Client: A lysine on one of the target's strands meets an aspartate, an asparagine and aromatic rings from my nanobody. The target is an archaeal GYD domain-containing protein.

Its sequence is: MHFVTLIRFKKKLTKEDVDRTDRIIRENPSVKVREMLWTFGHYDGILVAEAPDAETYLKFILQFTDYLSTETLAAFPREQALKLAGLR

The starting nanobody is: EVQLVESGGGLVQPGGSLRLSCTTSTSITSIDSIGWYRQAPGKQRELVASISSDGSTYYADSMKGRFTISRDNARNTVFLEMNNLTTEDTAVYYCNAFLWSSYGRGTDYWGQGTQVTVSS

Here is the predicted structure of the unmutated complex.
Amino acid sequence: MHFVTLIRFKKKLTKEDVDRTDRIIRENPSVKVREMLWTFGHYDGILVAEAPDAETYLKFILQFTDYLSTETLAAFPREQALKLAGLR
Amino acid sequence: EVQLVESGGGLVQPGGSLRLSCTTSTSITSIDSIGWYRQAPGKQRELVASISSDGSTYYADSMKGRFTISRDNARNTVFLEMNNLTTEDTAVYYCNAFLWSSYGRGTDYWGQGTQVTVSS
């Protein structure tokens, strides 16, 4: 399944926070991080990922919520979404 | 560029065991995670198990207790030990190497697959 997580930092991030983020990603091999970008606007980052199911992805995301504010969107590739909407 | 070669598939009776191997062209310590996926006819490819570079593992719920993923760094090989097999485990099993960079981009590499058939 595809997910998009919108991120706002709850505090000024430290090097330790970045190292912790990298470790959590490494410890969760079921979550494939496709894109991870810092953004400079209303949101501070965006994570595009794949995971086997929503429960697995939620368990992964909950490990960040003490220092990141997150909003997770279930996502579909464009062609799949068009078929589900009856537009293909 | 990571090349992957799977082996160890075959025909086995229900209740039997198989050990799959995936050998990589690069050191497996430089690959962020290596996983086993399977695809049965008419079904979507699904994650079975994966192991990260630090030894952390994941197992799909239906495989817990029956399957074990492990690695041999010296031989650049990841194993999937499959026990108590049923006909529902019949599929092509694919090895996957996943690399992501500190710039936040992930790339897959896939093997050609090995057939596992569980039949009386």
């Amino acid at each position: 399944m595809h997910f998009v997580t919108l991120i706002r930092f709850k505090k000024k991030l430290t090097k330790e926070d970045v190292d912790r983020t990298d470790r959590i990603i490494r410890e969760n091999p079921s979550v494939k991080v496709r894109e991870m970008l810092w953004t400079f606007g209303h949101y501070d980052g965006i994570l595009v990922a794949e995971a086997p199911d929503a429960e697995t992805y939620l368990k992964f995301i909950l490990q960040f919520t003490d220092y990141l504010s997150t909003e997770t969107l279930a996502a579909f590739p464009r062609e799949q979404a068009l078929k589900l909407a009856g537009l293909r | 560029e990571v090349q992957l070669v799977e082996s160890g598939g075959g025909l086995v009776q229900p209740g039997g065991s198989l050990r799959l191997s995936c050998t990589t062209s690069t050191s497996i310590t430089s690959i962020d995670s290596i996983g086993w996926y399977r695809q049965a006819p008419g079904k979507q490819r699904e994650l079975v198990a994966s192991i990260s570079s630090d030894g952390s593992t994941y197992y799909a719920d239906s495989m817990k207790g029956r399957f074990t993923i492990s690695r041999d760094n010296a031989r650049n090989t990841v194993f999937l030990e499959m026990n108590n097999l049923t006909t529902e485990d019949t599929a092509v099993y694919y090895c996957n190497a996943f690399l992501w960079s500190s710039y936040g981009r992930g790339t897959d590499y896939w093997g050609q697959g090995t057939q596992v058939t569980v039949s009386s």

Consultant: That is the target's Lys32, numbering each chain sequentially rather than by an antibody scheme. The binder's Tyr37, Asn96, Phe98 and Asp108 surround it, while the CDR3 backbone hydrogen bonds along the same strand. CDR2 lies against the target from Arg26 to Ser30. All structures and binding outcomes here come from computation, not measurement.

Client: What happens in the binder with serine 56 to histidine and glycine 104 to tyrosine?

Consultant: Computed binding goes down sharply. Originally Ser56 rests on the target's Glu27 and Gly104 bonds to its Met36 backbone. This candidate has no reliable placement; added bulk may be responsible, at either position.

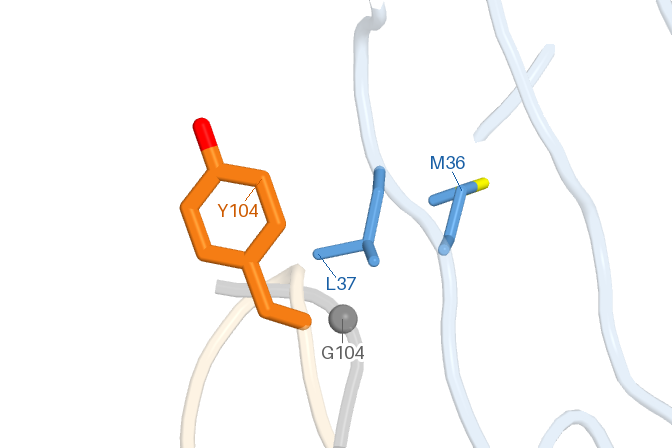
Glycine 104 to tyrosine, with the old residue gray, the new one orange, and the target's Met36 and Leu37 blue. Throughout, dashed lines are the polar contacts of just the one model drawn; the text counts only contacts that most of the models share.

Client: And serine 33 to arginine with serine 52 to threonine?

Consultant: Predicted binding is about the same, so the starting design remains our template. Arg33 keeps the contact with the target's Pro29 and adds hydrogen bonds to its backbone at Ile25, Arg26, Asn28 and Val31. Thr52 touches the target's Glu27 but gives up serine's bond to the Arg26 backbone. Gains and losses may cancel.

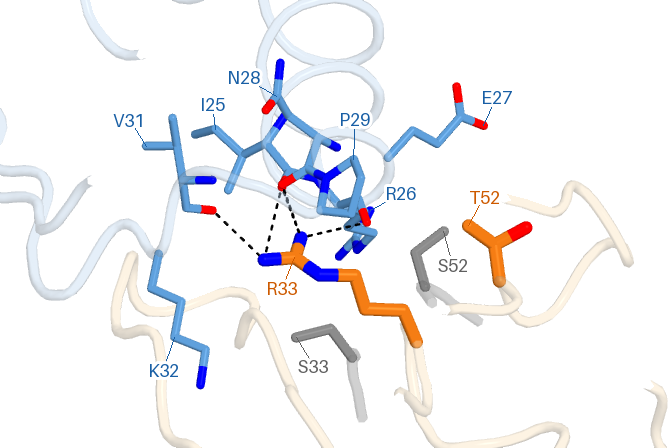
Serine 33 to arginine and serine 52 to threonine, beside target residues including Ile25, Arg26, Glu27 and Pro29.

Client: What about aspartate 54 to glutamate and tryptophan 100 to leucine?

Consultant: This candidate is expected to be a stronger binder and becomes the template. Asp54 sits near the like-charged Glu27 of the target. The longer glutamate still does, but also reaches the target's Arg26, lying against it and forming a salt bridge. Leu100 trades tryptophan's contact with the target's Ile25 for one with Val33. Either replacement could supply the gain.

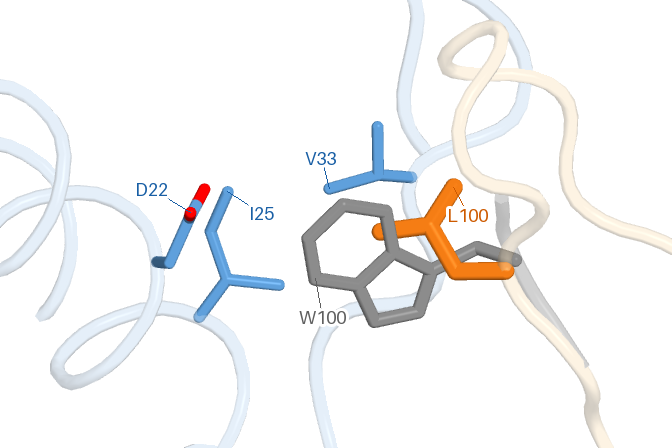
Tryptophan 100 to leucine, near the target's Asp22, Ile25 and Val33.

Client: Serine 33 to isoleucine and tyrosine 58 to arginine?

Consultant: The modelled interface deteriorates greatly, leaving no dependable arrangement. In the template, Ser33 touches the target's Pro29 and Tyr58 covers its Ser30 and Pro52. A flexible, charged arginine may be a poor substitute for that ring.

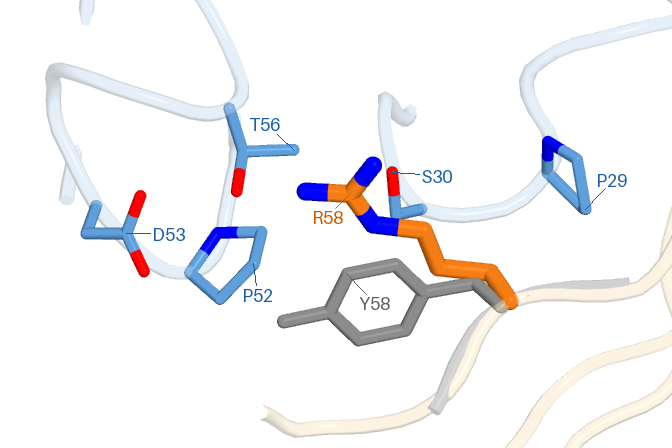
Tyrosine 58 to arginine, overlaid on the template's pose by the target's Pro29, Ser30 and Pro52.

Client: How do phenylalanine 98 to histidine and leucine 100 to arginine fare?

Consultant: They are predicted to diminish binding severely. Both original residues lie against the target's Val33, and Phe98 also against Lys32. The new contacts are uncertain, but polar or charged groups plausibly suit this hydrophobic patch less well.

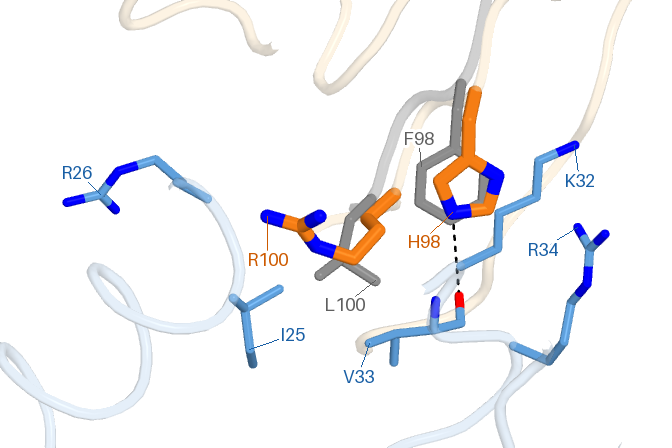
Phenylalanine 98 to histidine and leucine 100 to arginine, around the target's Lys32, Val33 and Arg34.

Client: Serine 33 to threonine with phenylalanine 98 to tyrosine?

Consultant: Computed binding goes up, and both replacements enter the template. Tyr98 preserves the ring's contacts with the target's Lys32 and Val33 and adds a hydrogen bond to the Val33 backbone. Thr33 stays on the target's Pro29, and the binder's Gly106 gains a bond to the target's Arg34. The new hydroxyl is an appealing explanation, though threonine may contribute.

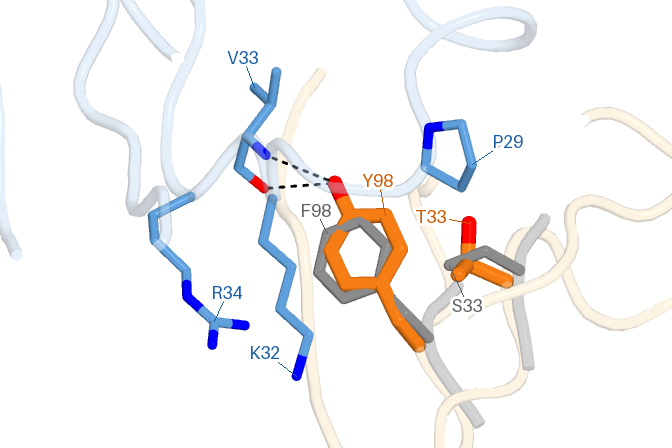
Phenylalanine 98 to tyrosine and serine 33 to threonine, with the target's Pro29, Lys32, Val33 and Arg34.

Client: What follows from serine 50 to threonine and glutamate 54 to phenylalanine?

Consultant: This is expected to be a much weaker binder. In the template, Ser50 nestles against the target's Pro29 and bonds to its backbone, whereas Thr50 only grazes that loop, perhaps because its branch fits badly. Phe54 still leans on the target's Arg26 but offers no complementary charge.

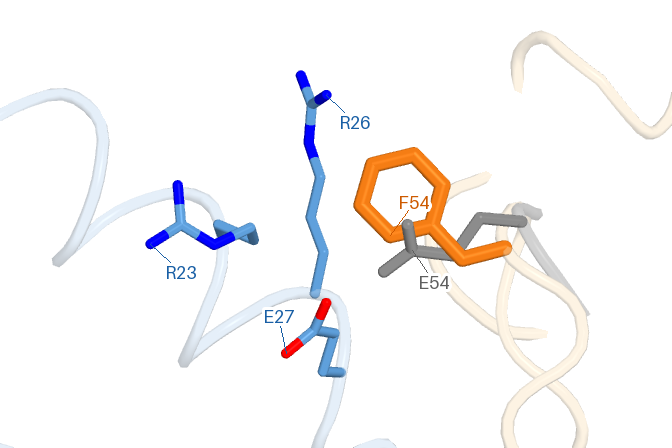
Glutamate 54 to phenylalanine, facing the target's Arg23, Arg26 and Glu27.

Client: Tyrosine 98 to leucine and glycine 104 to isoleucine?

Consultant: Computed binding falls steeply, and no trustworthy complex emerges. Leucine cannot make tyrosine's hydrogen bond to the target's Val33, and isoleucine may crowd the backbone pairing at its Met36.

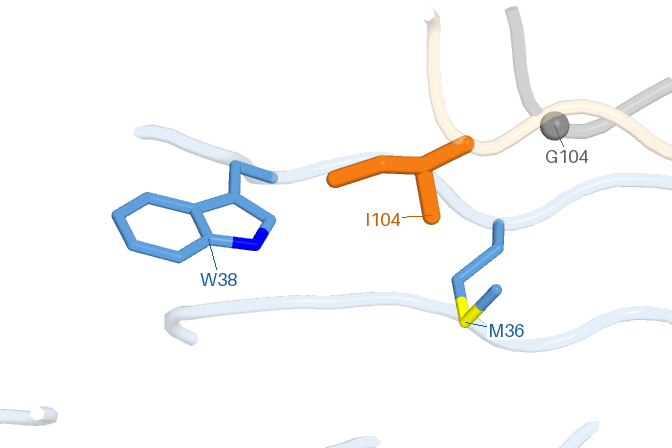
Glycine 104 to isoleucine, beside the target's Met36 and Trp38.

Client: Suppose we take isoleucine 51 to serine and tyrosine 98 to phenylalanine.

Consultant: The modelled interface deteriorates. Phe98 touches the target's Lys32, Val33 and Arg34, but the hydroxyl's bond to Val33 disappears, as does the binder's added Gly106 bond to the target's Arg34. That supports a role for the hydroxyl. Position 51 hardly meets the target either way, although serine could affect the nanobody's own packing.

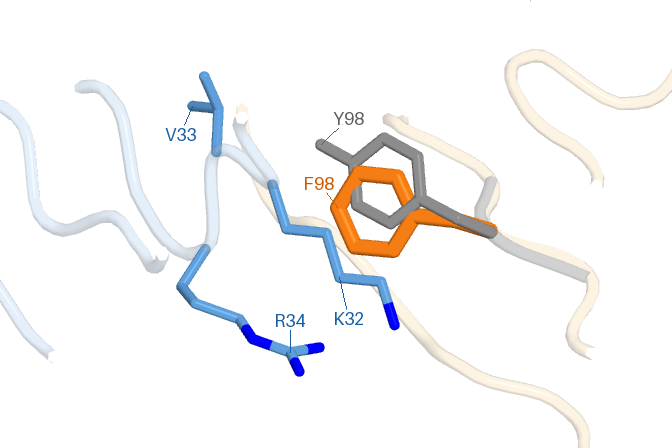
Tyrosine 98 to phenylalanine, against the target's Lys32, Val33 and Arg34.

Client: And tyrosine 103 to serine with glycine 104 to tyrosine?

Consultant: The pair is predicted to diminish binding. Position 103 only brushes the target's Met36, before and after. Tyr104 retains the backbone bond there, lies against the target's Ile25 and Met36, and hydrogen bonds to its Asp22. These added contacts do not explain the decline.

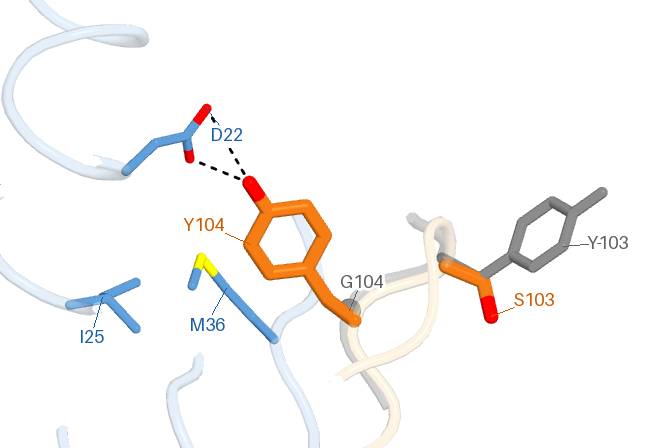
Glycine 104 to tyrosine and tyrosine 103 to serine, near the target's Asp22, Ile25 and Met36.

Client: Serine 50 to tyrosine and tyrosine 98 to aspartate?

Consultant: A far weaker binder is expected, with no settled position on the target. Tyrosine may be too large for serine's place by the target's Pro29, while aspartate removes the ring that covers its Lys32 and Val33.

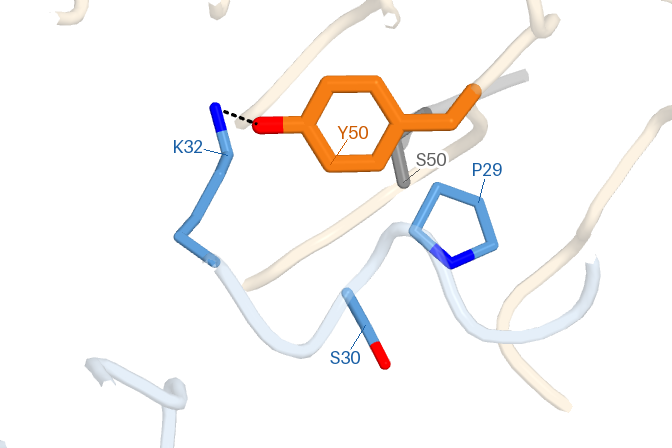
Serine 50 to tyrosine, by the target's Pro29, Ser30 and Lys32.

Client: What of serine 50 to threonine with isoleucine 51 to histidine?

Consultant: Computed binding goes down. Thr50 again loses the bond to the target's Pro29 backbone, and His51 makes no lasting target contact. The binder's Ser52 also loses its bond to the target's Arg26. Even an extra methyl at position 50 seems unwelcome, though neither threonine candidate isolates it.

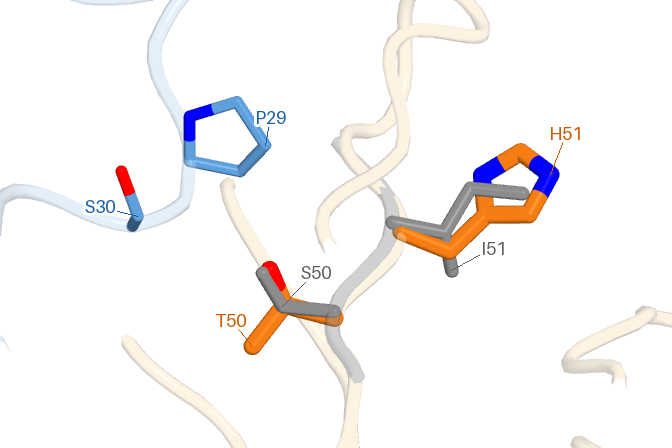
Serine 50 to threonine and isoleucine 51 to histidine, alongside the target's Pro29 and Ser30.

Client: Serine 50 to tyrosine with aspartate 108 to glutamine?

Consultant: The modelled interface deteriorates badly, and its geometry is uncertain. Asp108 forms salt bridges with the target's Lys32 and Arg34, which neutral glutamine cannot do. Tyrosine may also crowd the target's Pro29, so the blame cannot be divided.

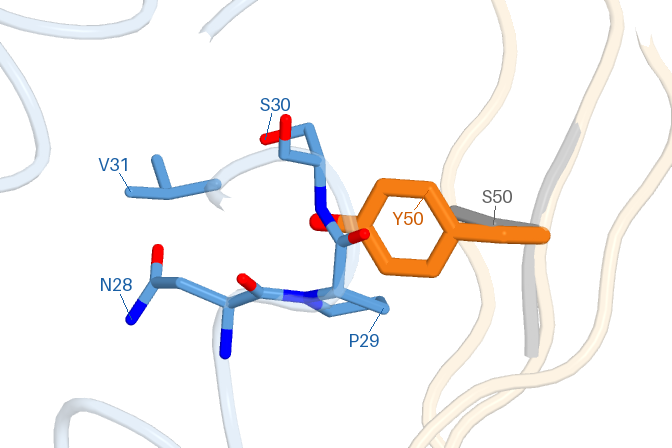
Serine 50 to tyrosine, overlaid on the template's pose beside the target's Asn28 through Val31.

Client: How about serine 50 to methionine and tyrosine 58 to histidine?

Consultant: They are predicted to diminish binding greatly. Met50 touches the target's Ser30 in place of bonding to Pro29. The smaller His58 keeps the target's Ser30 but loses Pro52. The binder's contacts from Ser52 to target Arg26 and from Ser56 to target Glu27 also go, suggesting that CDR2 loosens more widely.

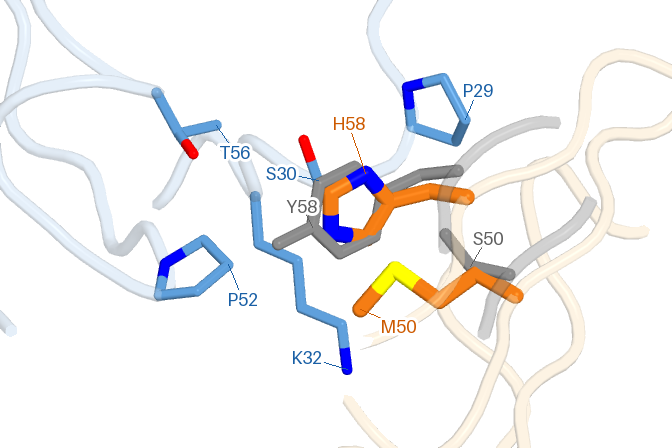
Tyrosine 58 to histidine and serine 50 to methionine, around the target's Pro29, Ser30 and Pro52.

Client: Threonine 29 to phenylalanine and isoleucine 34 to valine, in the binder's CDR1?

Consultant: Computed binding is essentially unchanged, and the template stays. Neither position has a persistent contact with the target before or after, which probably accounts for it.

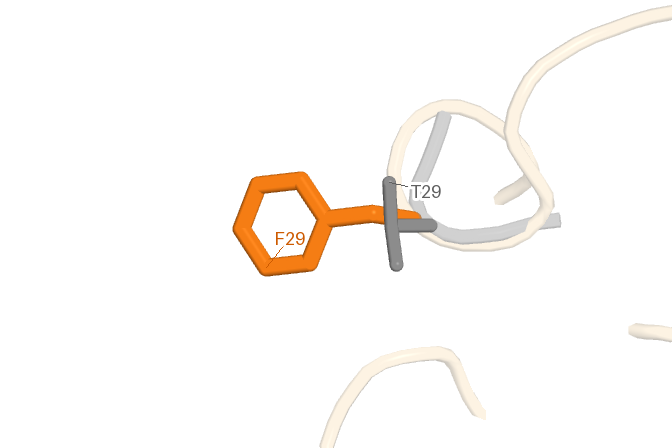
Threonine 29 to phenylalanine in the binder, with no target residue near enough to draw.

Client: Glutamate 54 to aspartate and glycine 104 to tryptophan?

Consultant: This candidate is expected to be a much weaker binder. Trp104 spreads over the target's Asp22, Ile25, Arg26 and Met36, but the backbone bond to Met36 is gone. The nanobody shifts, Asp54 meets the target's Pro29 instead of Arg26, and the binder's Ser50 loses its hydrogen bond. The extra packing apparently cannot compensate.

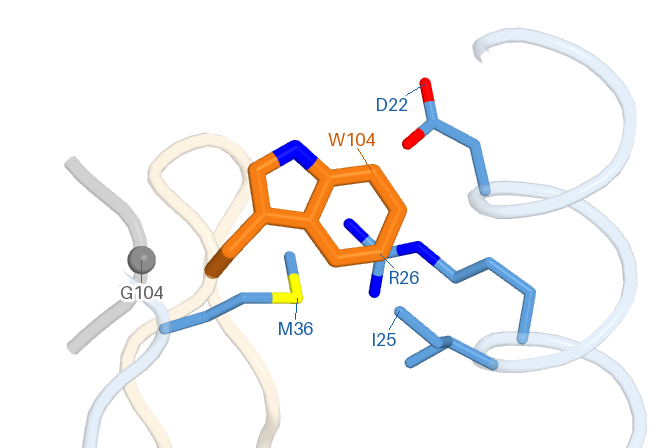
Glycine 104 to tryptophan, among the target's Asp22, Ile25, Arg26 and Met36.

Client: Tyrosine 58 to asparagine and tyrosine 98 to isoleucine?

Consultant: Computed binding drops a long way, without a credible docking arrangement. The likely cost is losing the rings that cover the target's Ser30 and Pro52 on one side and its Lys32 and Val33 on the other.

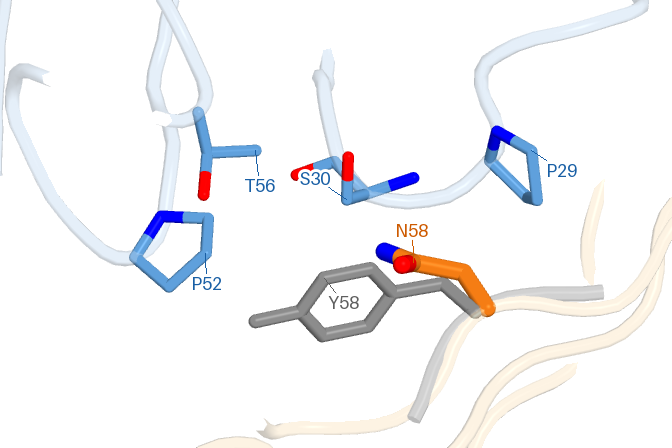
Tyrosine 58 to asparagine, overlaid on the template's pose near the target's Pro29, Ser30, Pro52 and Thr56.

Client: What do serine 56 to leucine and glycine 106 to leucine do?

Consultant: They are predicted to diminish binding heavily, leaving the new contacts unresolved. Ser56 lies against the target's Glu27 and Pro29, while Gly106 pairs with its Val33 and Arg34 backbone. Leucine could obstruct either close approach.

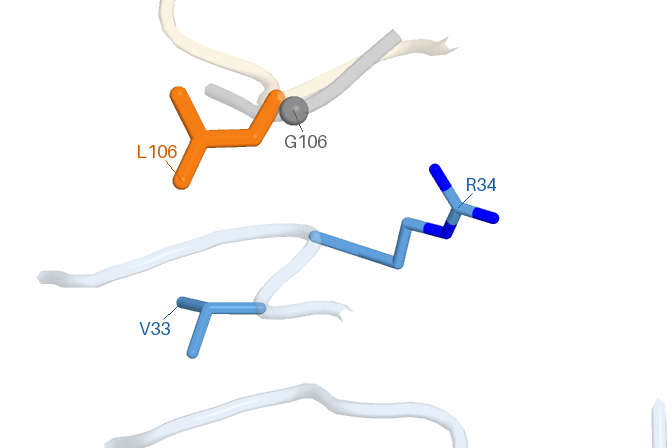
Glycine 106 to leucine, next to the target's Val33 and Arg34.

Client: And tyrosine 58 to threonine with glycine 106 to alanine?

Consultant: The modelled interface deteriorates markedly. Ala106 scarcely reaches the target's Val33 and Arg34, losing glycine's backbone bonds. Thr58 leaves the target's Ser30 and Pro52 and bonds to its Glu27 backbone. The binder's Asp32 gains a salt bridge to the target's Arg26, but binder Ser50 and Ser52 lose their hydrogen bonds. Position 106 may have no room for a side chain, though the missing ring could matter too.

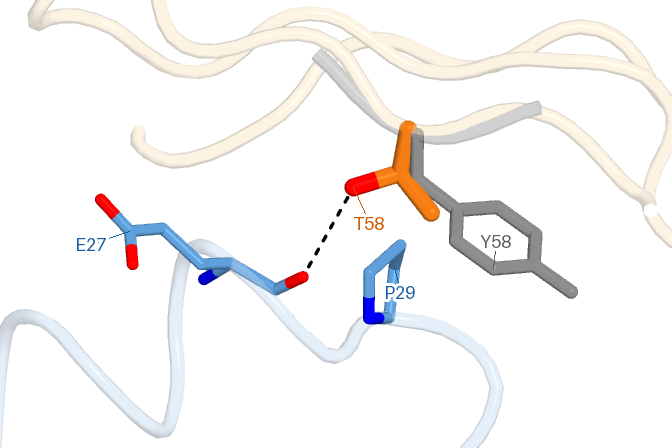
Tyrosine 58 to threonine, with the template overlaid on the new pose by the target's Glu27 and Pro29.

Client: Which design comes out best overall?

Consultant: The template carrying serine 33 to threonine, aspartate 54 to glutamate, phenylalanine 98 to tyrosine and tryptophan 100 to leucine. It is expected to be a far stronger binder than the starting nanobody, with moderate confidence in its modelled interface.

Its sequence is: EVQLVESGGGLVQPGGSLRLSCTTSTSITSIDTIGWYRQAPGKQRELVASISSEGSTYYADSMKGRFTISRDNARNTVFLEMNNLTTEDTAVYYCNAYLLSSYGRGTDYWGQGTQVTVSS

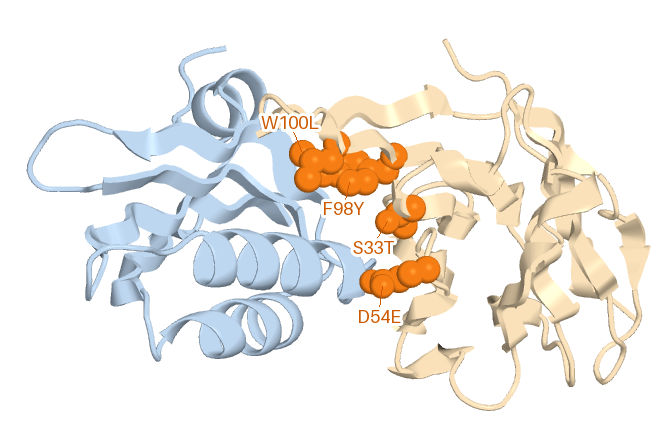
The whole final complex, with the target pale blue, the binder pale orange, and side chains that differ from the start as orange spheres.

Client: So what does this target want from a binder?

Consultant: The predictions favor a CDR3 that runs backbone to backbone along the target's Val33 to Met36, with glycines at binder positions 104 and 106. Charges complement that strand: the binder's Asp108 meets the target's Lys32 and Arg34, and binder Arg105 meets target Glu35. The binder's Tyr37 and Asn96 also hydrogen bond to that lysine. At the target's Val33, the favored partners are Tyr98, offering both ring and hydroxyl, and hydrophobic Leu100.

Around the target's Pro29, they favor small hydroxyl-bearing binder residues, namely Thr33, Ser50, Ser52 and Ser56, with Tyr58 spanning the target's Ser30 and Pro52. Glu54 reaches the target's Arg26, although the final model retains their packing without the salt bridge.

They disfavor enlarging binder positions 50, 104 or 106, removing the tyrosine rings at 58 or 98, and trading backbone hydrogen bonds for bulkier contact. Since the replacements come in pairs, each preference for a single position remains an inference.